# Nanobody swaps against a DUF1902 domain-containing protein

The nanobody covered a largely helical surface of a DUF1902 domain-containing protein from Burkholderiales. Small and hydrophobic side chains lay among polar ones along a helix, bordered by a strand and its adjoining loop.

Target sequence: MYRFIRTATVKNAAQIPSALAFAAQVTAHLNKSYAMNMQFGVEQFGSPRIHWYFDADSLDKMQQINEKLMADRDYGGLLEKYRDVWVDGATHDTVVRLA

Starting nanobody: EVQLLESGGGLVQPGGSLRLSCAASGFSSGIVILSWVRQAPGKGPEWVSGIVVQLGYPYYADSVQGRFTISRDNSKNTLYLQMNSLRAEDTAVYYCARIEIEYIPSIDDNGRTYSRGQGTLVTVSS

Predicted complex (target, then binder):
């Protein structure tokens, strides 16, 4: 079992509602389209960060999802609609093996 | 139907304190943000503070950080803004606002619905 984690930093407090709108909508889209169990949360300290995470049985399944996302125009549209909400260069992806 | 009713405004001296209340009713299946927005005379609206209801996560504009505290009483569906160390520039009509975020937006609304109350006046004056 592997966990994918994406962390992104919201530009400022005024952008938090838009960041949450993106987080809710992208999570719902991914779960509906790809049967993911994606969840998200908001970091409480320092710069406001949003964390998304989901689990997959294999890295191969993660790669298959990534390939479909590259061609997913609805996903791309959500990224474009909310592109100005995030601090540039502060998005970080991690994959961990769960015990 | 969403109903937002502010109270607790008034006249206060600089350095003083005031607590605003908002009775906030209505049901949502999505994410709810309750917030305070203020409008000073002759200026546009300024966002002050918000709280994500489902997470209990409060957040603030830089201009009020450390002086104002947003909170919510879950049992009474009441939003509060505790305002300390008040300054003349805090003089404004304060509105309680509610943002609903749908997980799957409908064709007609972008998945966000905004509601605002009628406001309560805060005057900070010597």
């Amino acid at each position: 079992m592997y966990r994918f984690i994406r962390t992104a930093t919201v530009k400022n407090a005024a952008q938090i509602p838009s960041a949450l709108a993106f987080a809710a909508q992208v999570t719902a889209h991914l779960n509906k389209s790809y049967a993911m169990n994606m969840q998200f949360g908001v970091e409480q300290f320092g710069s406001p960060r949003i964390h998304w995470y989901f689990d997959a049985d294999s890295l191969d399944k993660m790669q298959q999802i990534n390939e479909k996302l590259m061609a997913d125009r609805d996903y791309g549209g959500l990224l474009e609609k909310y592109r100005d909400v995030w601090v540039d260069g502060a998005t970080h992806d991690t994959v961990v093996r769960l015990a | 139907e969403v109903q937002l009713l502010e109270s607790g405004g008034g006249l206060v001296q600089p350095g003083g304190s005031l607590r605003l209340s908002c009775a906030a009713s209505g049901f949502s299946s999505g994410i709810v943000i309750l917030s305070w927005v203020r409008q000073a005379p002759g200026k546009g609206p300024e966002w002050v503070s918000g709280i994500v209801v489902q997470l209990g996560y409060p957040y603030y504009a830089d201009s009020v950080q450390g002086r104002f505290t947003i909170s919510r009483d879950n049992s009474k569906n009441t939003l509060y803004l505790q305002m300390n160390s008040l300054r003349a520039e805090d003089t404004a009509v304060y509105y309680c606002a509610r943002i609903e975020i749908e997980y799957i937006p409908s064709i007609d609304d972008n998945g966000r619905t905004y509601s605002r109350g009628q406001g309560t006046l805060v005057t900070v004056s010597s």

All structures and changes in binding described here were predicted by computation, and none was measured. Numbering runs sequentially along each chain and follows no antibody scheme. Each step was made on the working design, the best variant up to that point, and compared with it.

## Gly56→Asp

Predicted affinity rose with Gly56→Asp in CDR2, and the swap was kept. Glycine had made no lasting contact, and the aspartate only grazed target Gln44, which binder Tyr57 stopped touching. These contacts did not explain the gain.

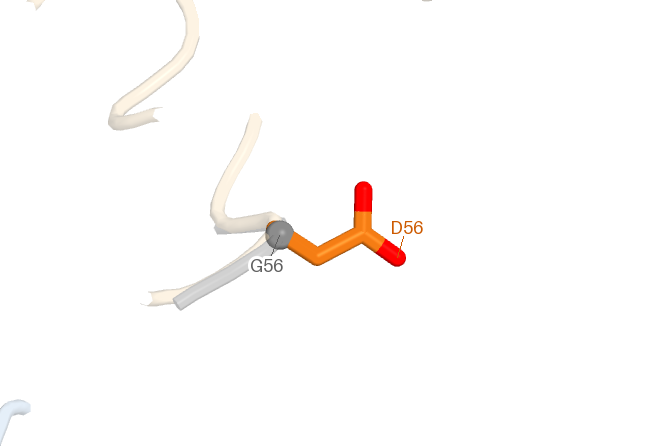
Gly56→Asp, with the old side chain gray and the new one orange; target residues, blue in close-ups, were too distant to draw here. Each close-up shows one of several predicted models, with close polar atoms joined by dashes; a bond that most other predictions lack is treated as absent in the text.

## Arg112→Ser

Arg112→Ser in CDR3 scored far below the working design and was dropped. The arginine had hydrogen-bonded to target Ser18 and rested against Ala21. With serine, the nanobody could not be placed reliably, perhaps because so short a side chain could not reach the helix.

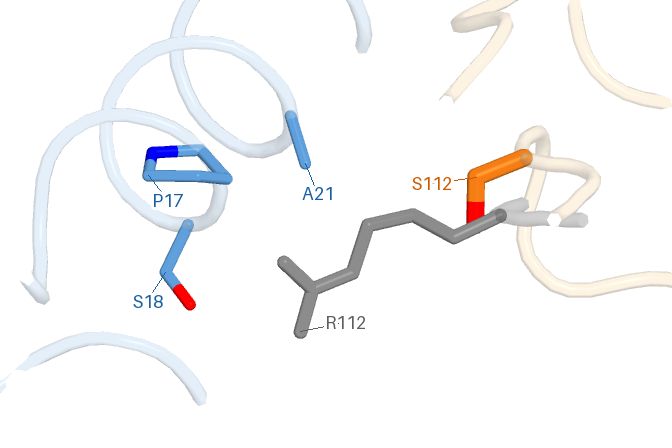
Arg112→Ser beside target Pro17, Ser18 and Ala21.

## Leu55→Phe

The modelled interface improved with Leu55→Phe in CDR2, which was carried forward. Leucine had met only target Val42, whereas phenylalanine lay across Phe40, Gly41 and Val42. A flat ring probably suited the strand where glycine left its surface open. Elsewhere, target Pro17 gained a contact with binder Ile101 and lost one with binder Tyr59.

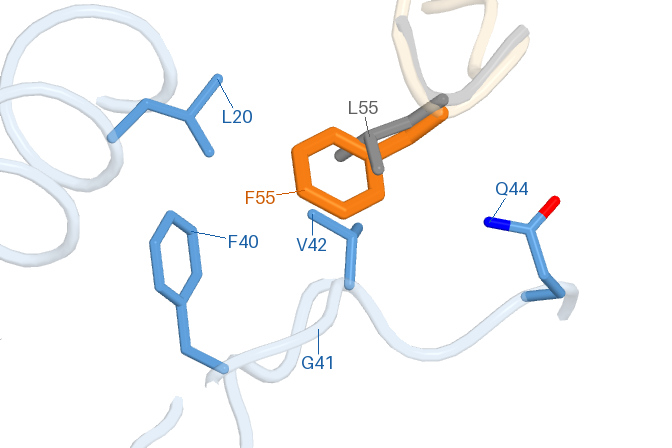
Leu55→Phe with target Leu20, Phe40, Gly41, Val42 and Gln44.

## Tyr103→Lys

Tyr103→Lys in CDR3 left predicted binding essentially unchanged, so tyrosine stayed. Its ring had covered target Ala24, Ala28 and Phe40, while lysine merely brushed Ala24. Binder Ile101 also lost target Pro17, and binder Asn110 lost its hydrogen bond to target Lys81. Why these losses cost so little was unclear.

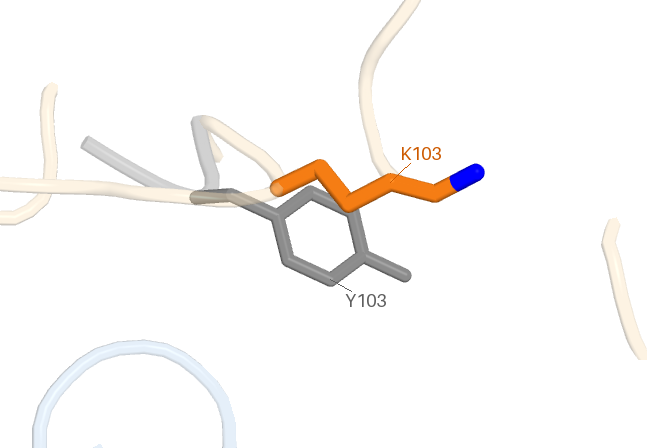
Tyr103→Lys, with the old binder laid onto the new pose and no target residue near enough to draw.

## Tyr103→Pro

With Tyr103→Pro, predicted affinity fell sharply, and the swap was discarded. Tyrosine's contacts with target Ala24, Ala28 and Phe40 gave way to an uncertain binding arrangement. Since lysine had been tolerated, the likelier cause was proline's restricted backbone distorting CDR3.

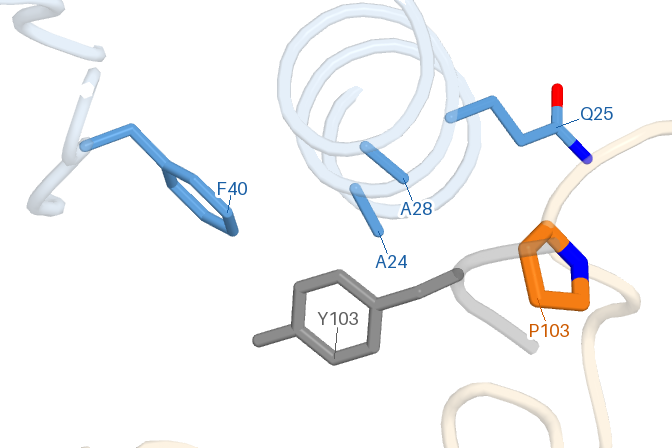
Tyr103→Pro near target Ala24, Gln25, Ala28 and Phe40.

## Ile33→Phe + Tyr57→Thr

The pair Ile33→Phe + Tyr57→Thr was predicted to destabilize the complex severely and was not kept. Ile33 in CDR1 had sat against target Pro17 and Leu20, and Tyr57 in CDR2 against target Ile16 and Val42. No dependable model of the variant complex emerged. Crowding by phenylalanine or lost coverage with threonine could each have contributed.

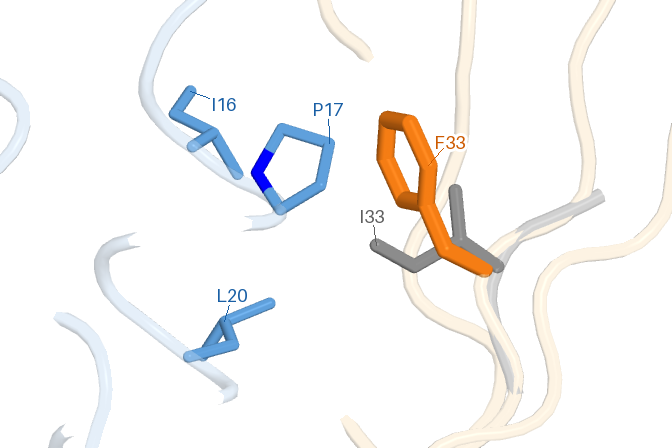
Ile33→Phe, with the variant laid onto the earlier design's pose, beside target Ile16, Pro17 and Leu20.

## Tyr57→Val

Tyr57→Val alone greatly reduced predicted binding, and tyrosine was retained. The ring had bridged target Ile16 on the helix and Val42 on the strand, and without it the nanobody's position became uncertain. Valine, though hydrophobic, was probably too short to span that gap.

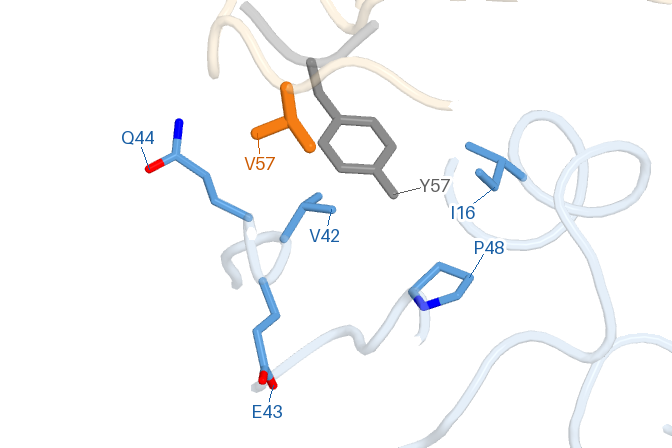
Tyr57→Val among target Ile16, Val42, Glu43, Gln44 and Pro48.

## Ile101→Val + Arg112→Gly

The modelled interface deteriorated badly with Ile101→Val + Arg112→Gly in CDR3, and both were dropped. Isoleucine had reached target Pro17, Leu20 and Ala21, but valine kept only Ala21. Glycine preserved none of arginine's contacts with target Ser18 and Ala21.

Binder Ile99, Tyr103 and Pro105 also parted from target Pro17, Phe40 and Gln25, respectively. This suggested a general loosening of the loop, although neither swap's share could be separated.

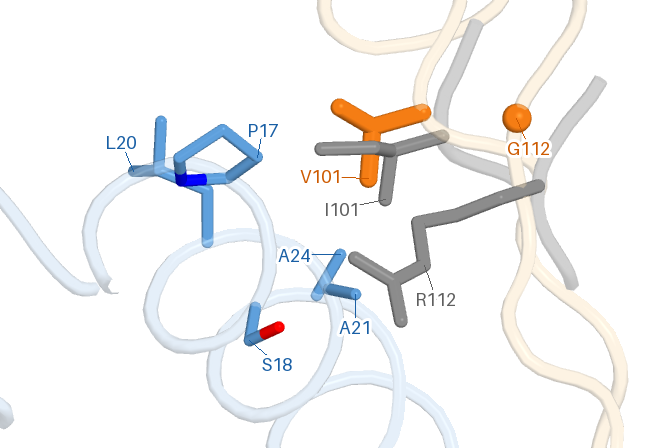
Ile101→Val + Arg112→Gly with target Pro17, Ser18, Leu20, Ala21 and Ala24.

## Ile31→Leu + Tyr57→Ile

Ile31→Leu + Tyr57→Ile scored far below the working design, which stayed as it was. Ile31 in CDR1 had touched target Phe40, and binder Tyr57 had spanned target Ile16 and Val42. The variant had no well-defined placement. That fitted the earlier result for a branched aliphatic residue at position 57, though the leucine may also have mattered.

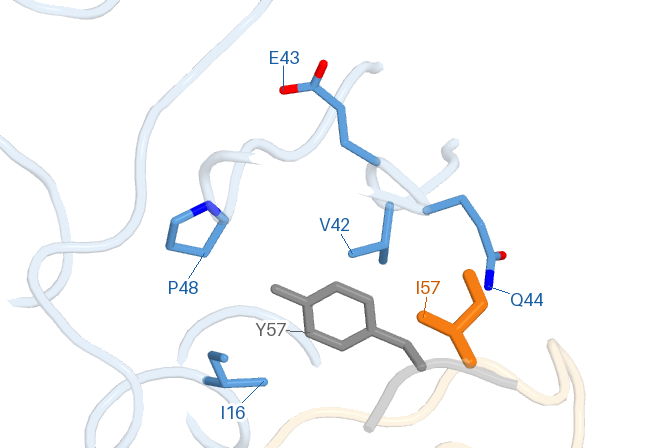
Tyr57→Ile beside target Ile16, Val42, Glu43, Gln44 and Pro48.

## Ile104→Lys + Asn110→Asp

Together, Ile104→Lys + Asn110→Asp in CDR3 were predicted to stabilize the complex, and both entered the working design. Isoleucine had skimmed target Ala28, and lysine made similarly faint contact with Ala24, Gln25 and Ala28. Position 110 exchanged a hydrogen bond to target Lys81 for a backbone hydrogen bond to Gln25.

Binder Pro105 moved from target Gln25 to His29, while binder Ile31 and Ile107 gained target Leu20 and Gly77, respectively. Binder Ile101 lost target Pro17, and binder Tyr103 lost target Ala28. The loop may have settled more favorably overall, but neither swap could be credited alone.

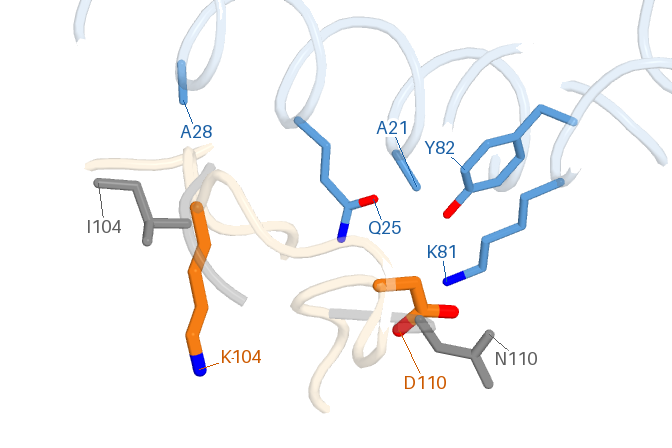
Ile104→Lys + Asn110→Asp with target Ala21, Gln25, Ala28, Lys81 and Tyr82.

## Ile101→Tyr

Predicted affinity fell with Ile101→Tyr, so isoleucine remained. It had lain against target Leu20 and Ala21, whereas tyrosine met Pro17 and Ala21 and hydrogen-bonded to the Pro17 backbone. However, binder Arg112 lost target Ser18 and Ala21, and binder Asp110 lost its bond to target Gln25. The larger ring apparently gained its bond at its neighbors' expense.

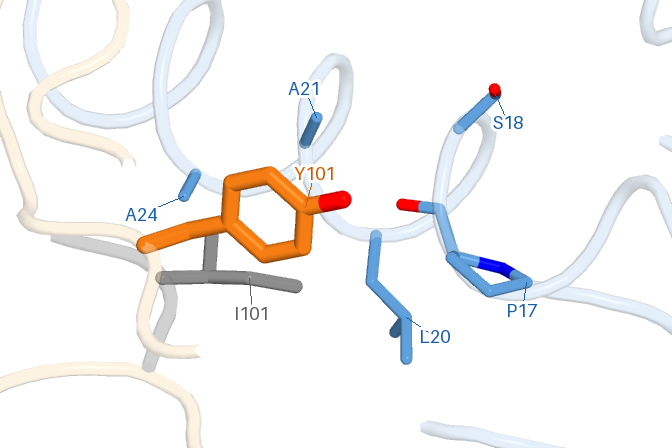
Ile101→Tyr among target Pro17, Ser18, Leu20, Ala21 and Ala24.

## Tyr103→His

Tyr103→His reduced predicted binding and was set aside. Tyrosine had rested on target Ala24 and Phe40, while histidine only grazed Ala24 and Ala28. Lost contact was an incomplete explanation, because lysine had given up as much in an earlier working design without a clear penalty.

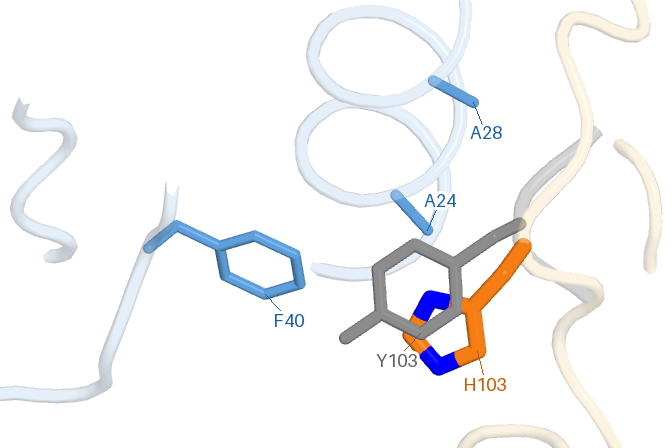
Tyr103→His near target Ala24, Ala28 and Phe40.

## Ile99→Trp

The variant with Ile99→Trp in CDR3 scored below the working design and was not adopted. Isoleucine had leaned on target Pro17, but tryptophan found no steady partner. Its bulky ring may not have fitted the same space.

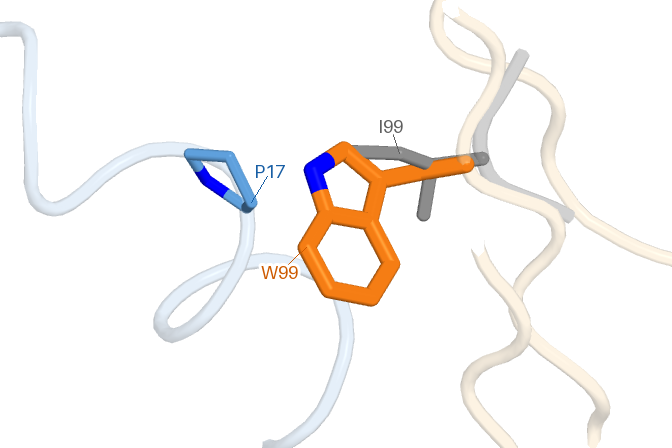
Ile99→Trp beside target Pro17.

## Tyr59→Ala

Tyr59→Ala in CDR2 brought a steep fall in predicted affinity and was rejected. In the working design, tyrosine covered target Ala13, Ile16 and Pro17. Alanine scarcely reached the first two, probably leaving this nonpolar patch poorly buried. Binder Asp109 also lost a backbone hydrogen bond to target Gln25, while binder Pro105 picked up target Lys32.

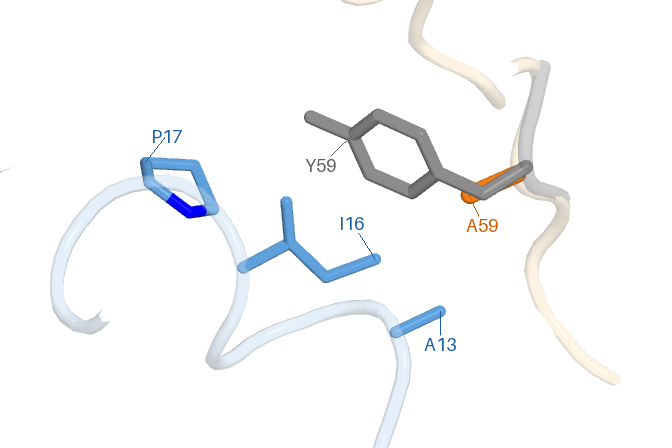
Tyr59→Ala with target Ala13, Ile16 and Pro17.

## Arg112→Ile

Arg112→Ile was predicted to destabilize the complex strongly, and arginine stayed. Isoleucine preserved the contact with target Ala21 but could not hydrogen-bond to Ser18. Binder Tyr103 also lost target Ala24 and Phe40, and binder Pro105 lost target His29. Taken with the serine result, this suggested that the position needed both length and a polar tip.

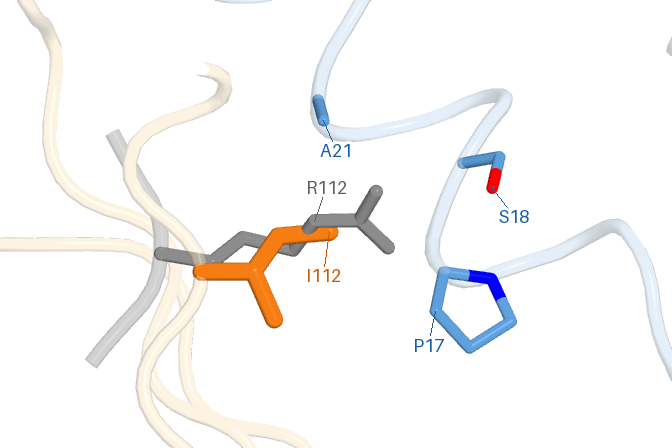
Arg112→Ile near target Pro17, Ser18 and Ala21.

## Tyr103→Phe

Predicted binding was about the same with Tyr103→Phe, and the working design was retained. Both rings met target Ala24 and Phe40, although binder Ile31 lost target Leu20. The tyrosine hydroxyl therefore seemed dispensable.

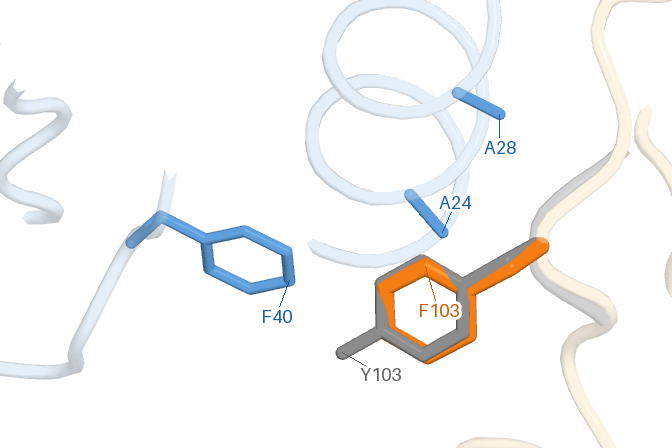
Tyr103→Phe beside target Ala24, Ala28 and Phe40.

## Gly56→Asp + Leu55→Phe + Ile104→Lys + Asn110→Asp

The best design overall combined these four swaps. It scored far above the starting nanobody, and its interface was predicted with confidence.

Final sequence: EVQLLESGGGLVQPGGSLRLSCAASGFSSGIVILSWVRQAPGKGPEWVSGIVVQFDYPYYADSVQGRFTISRDNSKNTLYLQMNSLRAEDTAVYYCARIEIEYKPSIDDDGRTYSRGQGTLVTVSS

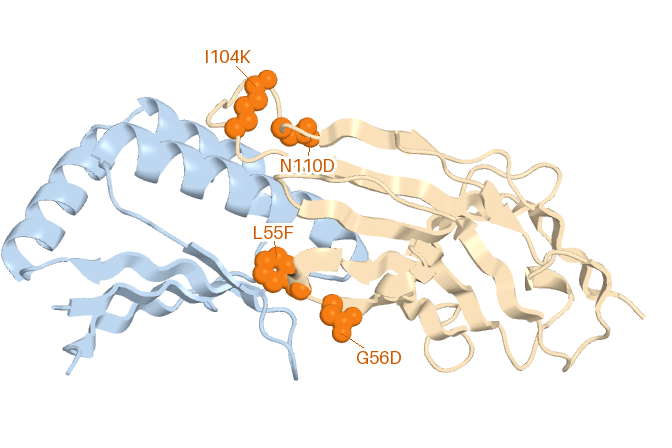
The whole final complex, with the target pale blue, the binder pale orange and side chains that differ from the start as orange spheres.

## What this target wants from a binder

The predictions favored hydrophobic coverage of the target's helix and neighboring strand. Aromatic residues suited CDR2: Phe55 over target Phe40, Gly41 and Val42, Tyr57 between target Ile16 and Val42, and Tyr59 over target Ala13, Ile16 and Pro17. In CDR3, isoleucine was preferred to large rings at positions 99 and 101, facing target Pro17, Leu20 and Ala21. Binder Ile31, Ile33, Trp47 and Val52 completed the patch but were never varied alone.

Among polar residues, the predictions favored a long hydrogen-bond donor, Arg112, reaching target Ser18, along with binder Asp56 and the Lys104 and Asp110 pair. Binder position 103 accepted tyrosine, phenylalanine or lysine, but fared worse with histidine and much worse with proline. Apart from that proline, the single swaps most strongly disfavored were those that shortened binder Tyr57, Tyr59 or Arg112.